Designing an antibody Fv against ribosomal protein bS16

The target is small ribosomal subunit protein bS16 from Rickettsia felis.

Target sequence: MAVKIRLARGGAKKRPFYRVVVANATAPRDGDFLEKVGTYNPMLASDNSERVVLKKDRIEYWLGTGAKPTERVAKFIEQAGVTLPEKVKKEMEVKAKNRKVRPSKKEAKEA

Starting Fv, numbered sequentially along each chain: VH: QVQLVQSGAEVKKPGSSVKVSCKASGGTLDDSFMHWVRQAPGQGLEWIGRIYWGVLFPNYNQKFKGRATITADKSTSTAYMELSSLRSEDTAVYYCARTIDTSNTYSAYWGQGTLVTVSS VL: QIQLTQSPSSLSASVGDRVTITCSASSSEGYMYWYQQKPGKAPKAWIYYTSNLASGVPSRFSGSGSGTDYTLTISSLQPEDFATYYCQQKYDTTWTFGGGTKVEIK

Predicted complex (target, then binder):
């Protein structure tokens, strides 16, 4: 798998803001990316339509090339009404099952 | 031993197009970018754009969007930059540069340059 | 889009001098990259990630900086250091180069 769709941190110190980017899977966290395909503003209420803004046509293009979204981005994509590839859905189901047999979310976050 | 070999110098008339090639050898291409940078006589470096070898996806400097087309052929390991509607201001040496950026290292390899002269 | 301002545009110094070249970015975008170019030759990667020397670069070269202000320093100038040095930064998916600093040996 050559590329991923992931979050990249941005924004001010007290006002976190994320870009949704398509990047080479081996690129450093602060490294190059191919395209910005959305934004995520966690400061906005969960029912605010501007909290997550996706370029749906661009995301569909990249998913069609085999790009793999991270689990968080995949949830954003589904919530926006974009169909995920079956391979991605299966991987998310496996990860969800594995979390049930693991330590608390706090402890897993450190792994 | 990454090597980049560019096509030869060209003389062009205003309004025409030029297509410069850059053949890469040595190492794996898929996780790298090929950049195009030009340098007019006595001037600095100017970035034109790039292509990601993994999925052949280009990005452009907005200044050149609409005139520059960057492509690549994985089977020949060759990248191309085509510049259309040439003007005398496009006279420059055109370089390709291949970059590999990993979590611990950064490498940049440059071709020898291709002089493009635009004159009437 | 960012702008990179290099200073000075040129300088003349003696062998053995300490030389400092500055590069100021219009906004804070992370790492600075430096390239050396000799007349008639392609640029060479010189410093990456602000302070790491590229392969084969002599230890008399160093890079530093953060935020918007970055420097390339030559601790003891040698005759082979005659060249033009360019700073470069990445913004979004684009590269921007500084205007260059030509270093001449007296």

All structures and binding outcomes here are computed predictions, not measurements.

The first mutant is heavy-chain Phe57His/Ser103Gly/Ser107Leu, and computed binding stays about the same. His57 lies against target Leu34 and Trp62 as the phenylalanine does, Gly103 only grazes the target, and position 107 makes no lasting contact. The pose shifts, with heavy-chain Thr102 reaching target Ala27 and heavy-chain Asp101 leaving target Pro28. The starting design remains the parent sequence, the best so far, on which each new mutant is built.

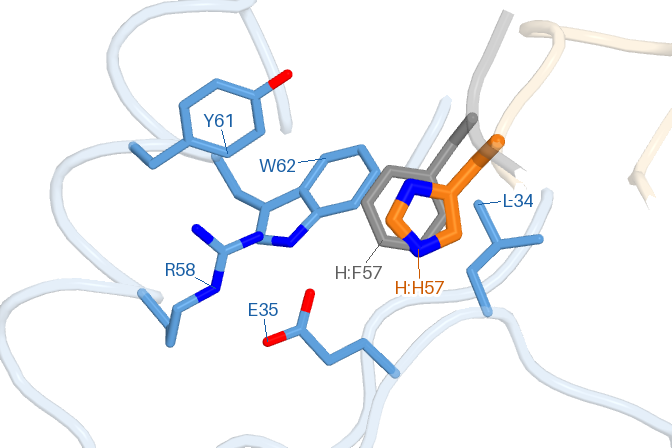
Heavy-chain Phe57His, with the old side chain in gray, the new one in orange, and target residues including Leu34 and Trp62 in blue. Each close-up shows one of several predicted models, with close polar atoms joined by dashes; only those that persist from model to model count as bonds in the text.

Heavy-chain Pro58Thr/Thr105Tyr also comes out level in the prediction. Neither residue at 58 holds a contact. Tyr105, unlike the threonine, reaches a target loop and hydrogen bonds to its backbone at Asp30, Gly31 and Asp32, while heavy-chain Asp101 loses target Pro28. The added hydrogen bonds bring no clear net gain, and the edits are dropped.

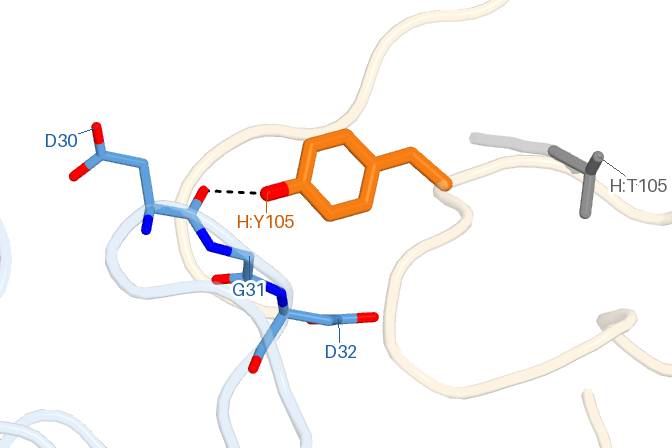
Heavy-chain Thr105Tyr beside target Asp30, Gly31 and Asp32, with the old binder laid onto the new pose.

With heavy-chain Tyr52Phe/Ser103Asp, computed binding goes up. Phe52 in CDR-H2 keeps the ring against target Asn24 and Leu34 but gives up tyrosine's hydrogen bond to Asn24. Position 103 in CDR-H3 stays at the fringe, near target Thr26. The hydroxyl may cost more to strip of water than its bond repays, though this mutant cannot separate the edits. Both enter the parent sequence.

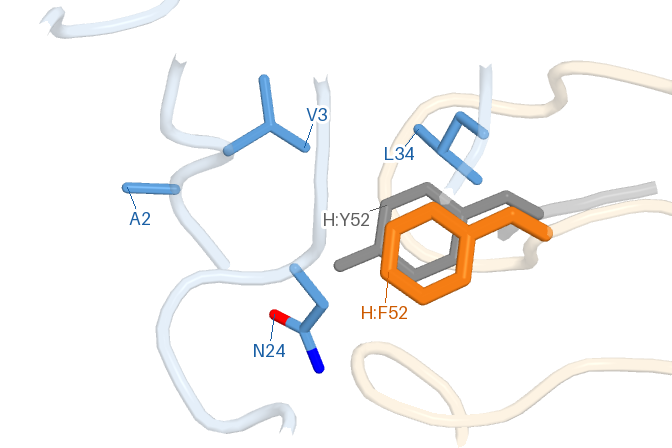
Heavy-chain Tyr52Phe with target Ala2, Val3, Asn24 and Leu34.

Heavy-chain Phe57His/Asn104Arg leaves predicted binding about unchanged. Histidine again preserves the packing with target Leu34 and Trp62. Arg104 brushes target Pro28 and Asp30, where asparagine has no lasting contact, but forms no salt bridge. The parent sequence stands.

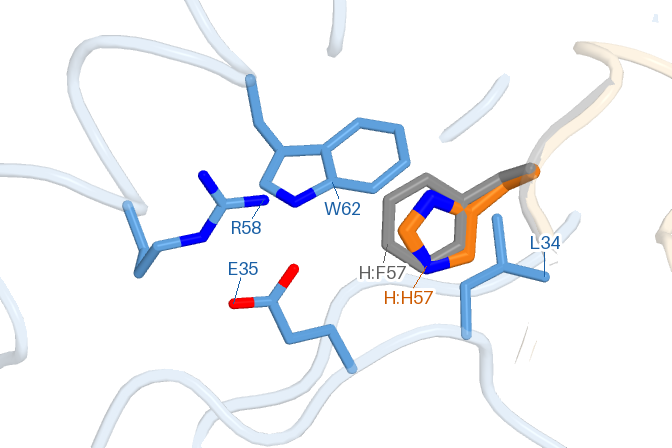
Heavy-chain Phe57His near target Leu34, Glu35, Arg58 and Trp62.

Pairing heavy-chain Phe57His with light-chain Trp95Val gives another tie in the prediction. Position 57 keeps its partners, and neither residue at 95 in CDR-L3 engages the target. Against target Asp32, heavy-chain Asn104 takes over from heavy-chain Phe33. Neither edit is kept.

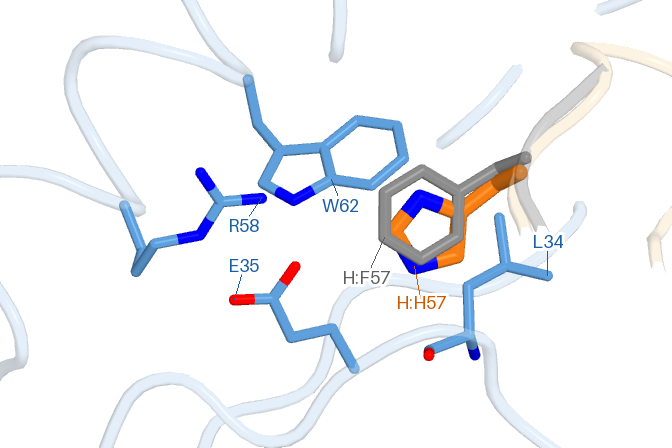
Target Leu34, Glu35, Arg58 and Trp62 around heavy-chain Phe57His.

Heavy-chain Phe57His/Ser107Leu with light-chain Trp95Val comes out behind in the prediction. His57 packs as before, and the other edited positions remain off the target. Heavy-chain Asn104 gains a hydrogen bond to target Asp32, while heavy-chain Phe33 loses that residue and light-chain Thr93 loses target Leu34. Only Ser107Leu distinguishes this mutant from the previous one, so leucine seems to hurt indirectly in this setting.

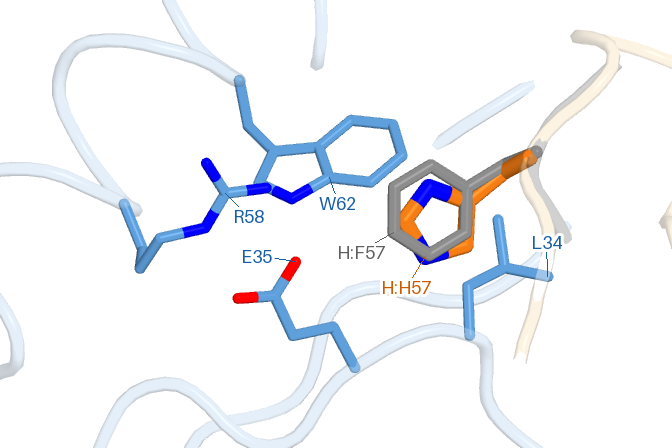
Heavy-chain Phe57His beside target residues including Leu34 and Trp62.

Predicted binding is stronger for heavy-chain Phe57His/Asn104Arg/Ser107Leu, which becomes the parent sequence. His57 retains the old packing, and neither Arg104 nor Leu107 holds the target. The change appears at heavy-chain Thr102, which now hydrogen bonds to target Thr26 and to the backbone of Thr26 and Ala27. Since Phe57His/Asn104Arg alone is neutral, Leu107 helps here, in contrast to the previous mutant. Its effect depends on its companions, perhaps through the shape of CDR-H3.

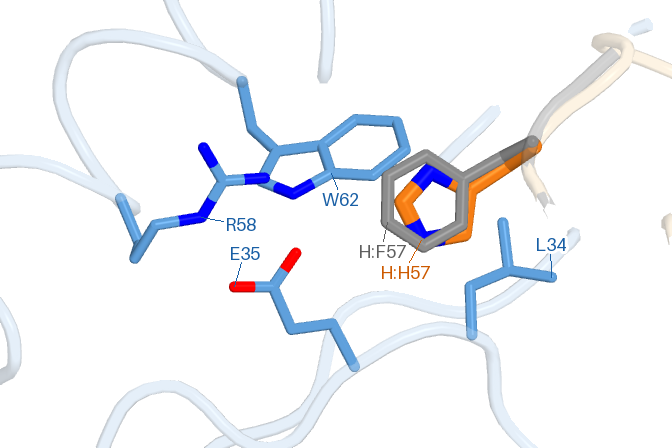
Heavy-chain Phe57His with target Leu34, Glu35, Arg58 and Trp62.

Computed binding goes down with heavy-chain Phe52Thr/Gly54Met. The small Thr52 still meets target Leu34 but no longer reaches Asn24. Met54 rests on target Ala2, whereas glycine only skims Met1, and heavy-chain Thr102 loses part of its hydrogen bonding. Removing the ring is a plausible cause, although replacing a flexible glycine could also distort CDR-H2.

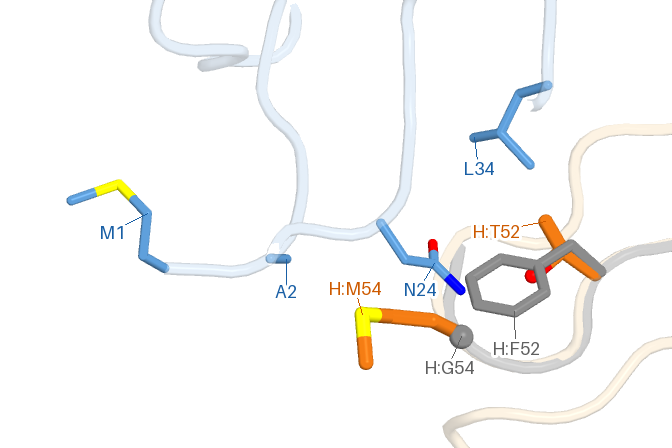
Heavy-chain Phe52Thr/Gly54Met with target Met1, Ala2, Asn24 and Leu34.

Heavy-chain Asp30Ile/Val55Met/Thr102Tyr falls far behind in the prediction. Ile30 keeps the contact with target Met1, and Met55 meets target Trp62 as well as Val3. Tyr102 spreads onto target Asp32 and Leu34, trading threonine's hydrogen bonds for others to the backbone of target Asn24 and Asp32. Meanwhile, light-chain Lys90 loses its salt bridge to target Asp32, and heavy-chain Phe52 leaves target Asn24. The bulky tyrosine may crowd its neighbors, but its effect is not isolated.

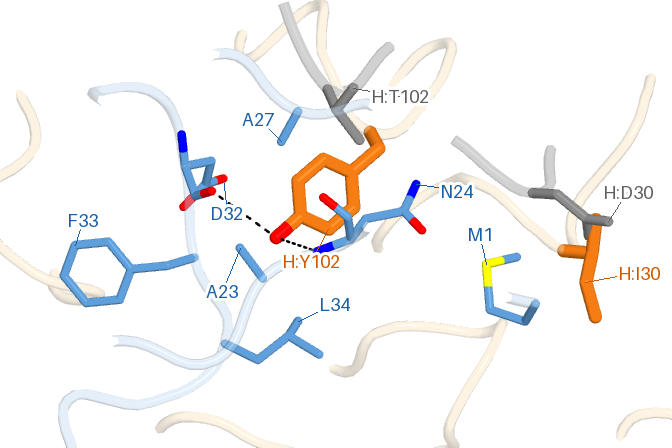
Heavy-chain Asp30Ile/Thr102Tyr among target residues including Met1, Asn24, Ala27 and Asp32.

For heavy-chain His57Phe/Thr102Val/Thr105Tyr, computed binding holds steady. Phe57 packs like histidine. Val102 has threonine's shape without its hydroxyl, so it stays on target Ala27 and loses the old hydrogen bonds, while its backbone bonds to that of target Asp32. Tyr105 covers target Gly31 in addition to Asp32. Gains may offset losses, and the parent sequence is retained.

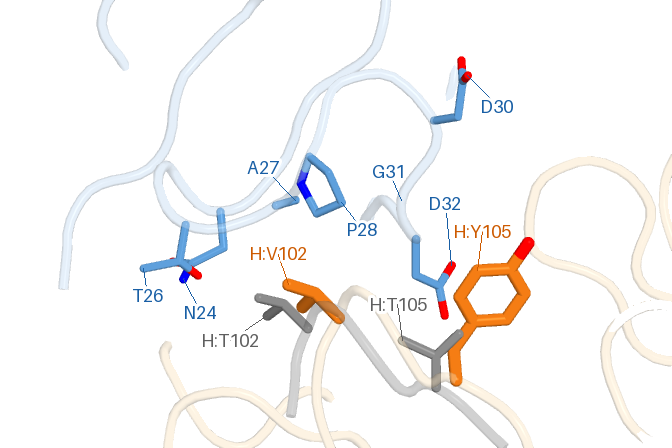
Heavy-chain Thr102Val/Thr105Tyr along target residues including Thr26, Ala27, Gly31 and Asp32.

Heavy-chain Phe33Asn/Thr102Met likewise makes little difference to predicted binding. Asn33 in CDR-H1 replaces ring packing on target Asp32 and Leu34 with a hydrogen bond to Asp32. Met102 lies along target Thr26, Ala27 and Asp32 without threonine's hydrogen bonds, and the light-chain Lys90 salt bridge disappears. Those polar contacts apparently can be compensated for, but nothing is carried forward.

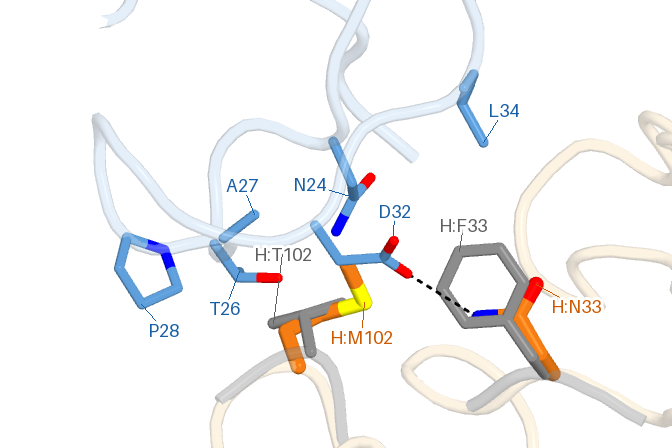
Heavy-chain Phe33Asn/Thr102Met with target residues including Thr26, Ala27, Asp32 and Leu34.

With heavy-chain His57Phe/Thr105Tyr and light-chain Thr93Gly, predicted binding is far weaker. In the parent sequence, His57 meets target Leu34 and Trp62, Thr105 meets target Asp32, and Thr93 meets target Phe33 and Leu34. The mutant cannot be placed reliably on the target, so its contacts are unknown. Both heavy-chain edits are tolerated alongside Thr102Val, which casts suspicion on the glycine without proving it responsible.

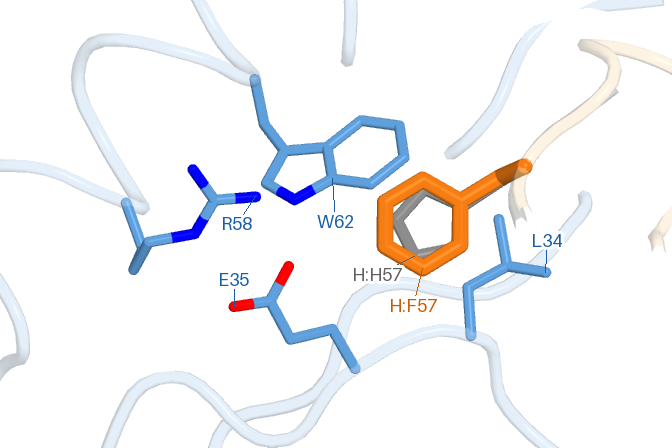
Heavy-chain His57Phe with target Leu34, Glu35, Arg58 and Trp62.

The single edit heavy-chain Phe33Trp comes out ahead in the prediction. Phenylalanine simply rests against target Asp32 and Leu34. Tryptophan keeps Leu34, reaches target Phe33 and hydrogen bonds to Asp32. Its indole offers both a broad nonpolar face and an NH donor, which likely suits this mixed patch. Heavy-chain His57 also gains a bond to the backbone of target Leu34, though heavy-chain Val55 and light-chain Thr93 lose some packing. Trp33 joins the parent sequence.

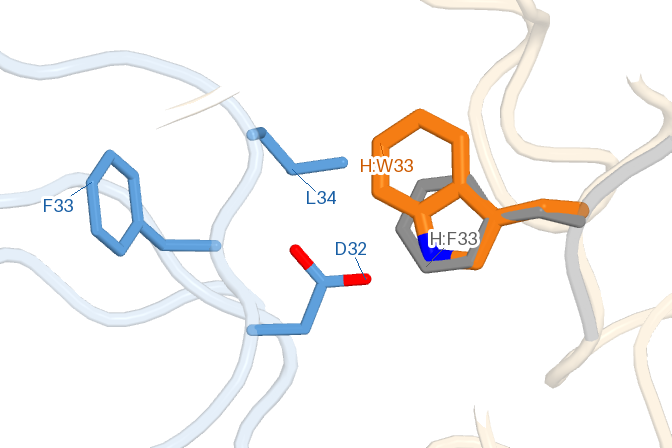
Heavy-chain Phe33Trp beside target Asp32, Phe33 and Leu34.

Heavy-chain Thr102Phe with light-chain Tyr91Asp sends computed binding slightly down. Phe102 covers a wider target surface, now including Ala23, Asp32, Phe33 and Leu34, but cannot make threonine's hydrogen bonds. Asp91 loses tyrosine's faint touch on target Arg19, and the salt bridge from light-chain Glu29 to that arginine breaks. The extra packing seems not quite to repay the polar losses.

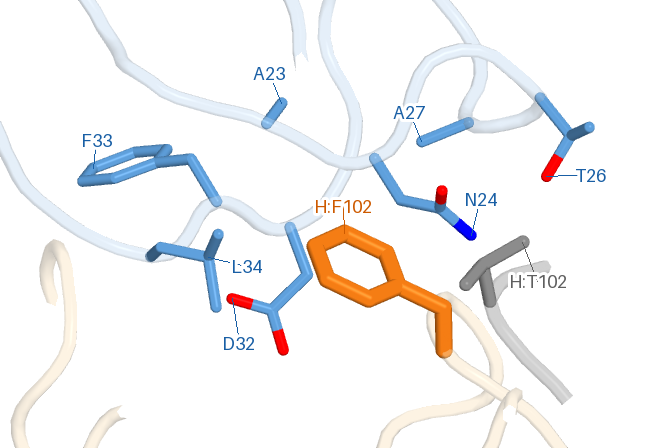
Heavy-chain Thr102Phe among target residues including Asn24, Thr26, Ala27 and Asp32.

Predicted binding is weaker for light-chain Asp92Gln/Thr93Val. Asp92 in CDR-L3 forms salt bridges with target Arg19 and Lys36, whereas neutral glutamine only leans on target Arg19 and Phe33. Light-chain Glu29 loses its bridge too. Since Val93 preserves threonine's contact with target Phe33, the missing charge is the likelier cause.

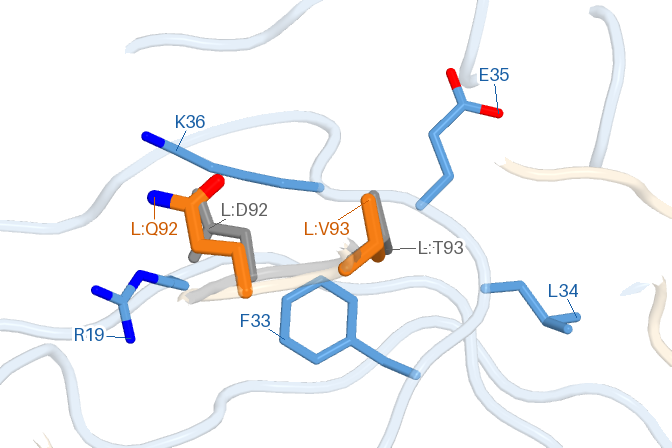
Light-chain Asp92Gln/Thr93Val with target residues including Arg19, Phe33 and Lys36.

Heavy-chain Asp30Ile/Gly54Phe with light-chain Asp92Met also comes out behind in the prediction. Ile30 stays on target Met1, and Phe54 covers target Met1, Ala2 and Val3, which glycine hardly reaches. Met92 lies against target Arg19, Phe33 and Lys36, but the salt bridges from this position and from light-chain Glu29 are gone. This again suggests that nonpolar contact is a poor substitute for charge at this basic patch.

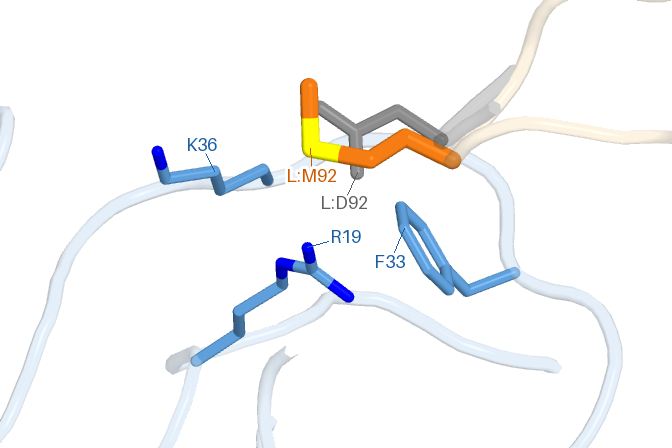
Light-chain Asp92Met beside target Arg19, Phe33 and Lys36.

Computed binding hardly moves with heavy-chain Asp30Ser/Asp31Thr. Ser30 loosens the contact with target Met1, position 31 stays only marginally in touch with target Met1 and Thr26, and heavy-chain Trp33 slips off target Phe33. These CDR-H1 acids have no salt bridges to lose, which may explain the tolerance. The parent sequence stays.

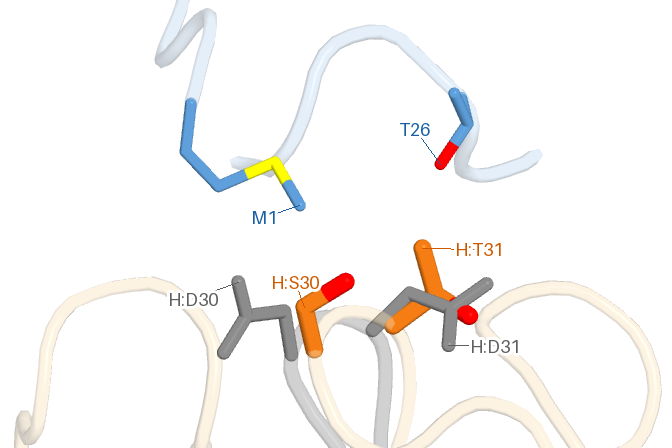
Heavy-chain Asp30Ser/Asp31Thr near target Met1 and Thr26.

The reversion heavy-chain Phe52Tyr makes predicted binding weaker. The ring still sits on target Asn24 and Leu34, and the hydrogen bond to Asn24 returns. Elsewhere, heavy-chain Trp33 and light-chain Lys90 gain packing with target Asp32, while light-chain Glu29 loses target Arg19. This mutant isolates the hydroxyl as unfavorable in this background. The local contacts do not explain why, though a desolvation cost or a small shift of the Fv is possible.

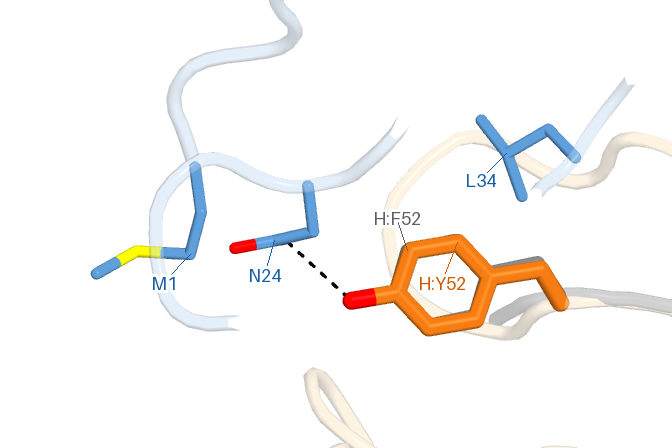
Heavy-chain Phe52Tyr with target Met1, Asn24 and Leu34.

The best design overall carries heavy-chain Phe33Trp/Tyr52Phe/Phe57His/Ser103Asp/Asn104Arg/Ser107Leu and an unchanged light chain. Its predicted binding is far stronger than that of the starting design, and its interface is modelled with confidence.

Final sequence: VH: QVQLVQSGAEVKKPGSSVKVSCKASGGTLDDSWMHWVRQAPGQGLEWIGRIFWGVLHPNYNQKFKGRATITADKSTSTAYMELSSLRSEDTAVYYCARTIDTDRTYLAYWGQGTLVTVSS VL: QIQLTQSPSSLSASVGDRVTITCSASSSEGYMYWYQQKPGKAPKAWIYYTSNLASGVPSRFSGSGSGTDYTLTISSLQPEDFATYYCQQKYDTTWTFGGGTKVEIK

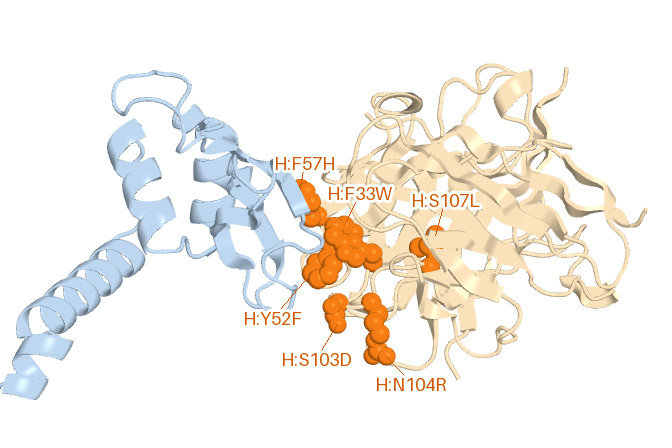
The whole final complex, with the target in pale blue, the binder in pale orange and the side chains that differ from the start as orange spheres.

The predictions favor a binder that surrounds target Asp32, Phe33 and Leu34 with rings and well-placed polar groups. On the heavy chain, they prefer tryptophan at 33, which both packs and donates a hydrogen bond, and phenylalanine over tyrosine at 52. Either histidine or phenylalanine at 57 covers target Leu34 and Trp62. Heavy-chain Arg50 and light-chain Lys90 pair with target Asp32, and heavy-chain Asn59 bonds to the backbone of target Leu34, although no mutant tests these positions.

Around this center, the predictions favor an acid at light-chain 92, facing target Arg19 and Lys36, and probably a side chain at light-chain 93 to cover target Phe33. Threonine at heavy-chain 102 suits the target loop at Thr26 and Ala27, with valine and methionine tolerated in the combinations tried. Heavy-chain Leu107 helps alongside His57 and Arg104 without itself holding the target.

The changes to avoid are a hydroxyl on the ring at heavy-chain 52 and, judging only from combined edits, loss of that ring, an aromatic residue at heavy-chain 102, a neutral residue at light-chain 92 and glycine at light-chain 93. Extra packing that comes at the expense of existing salt bridges does not raise computed binding in these mutants.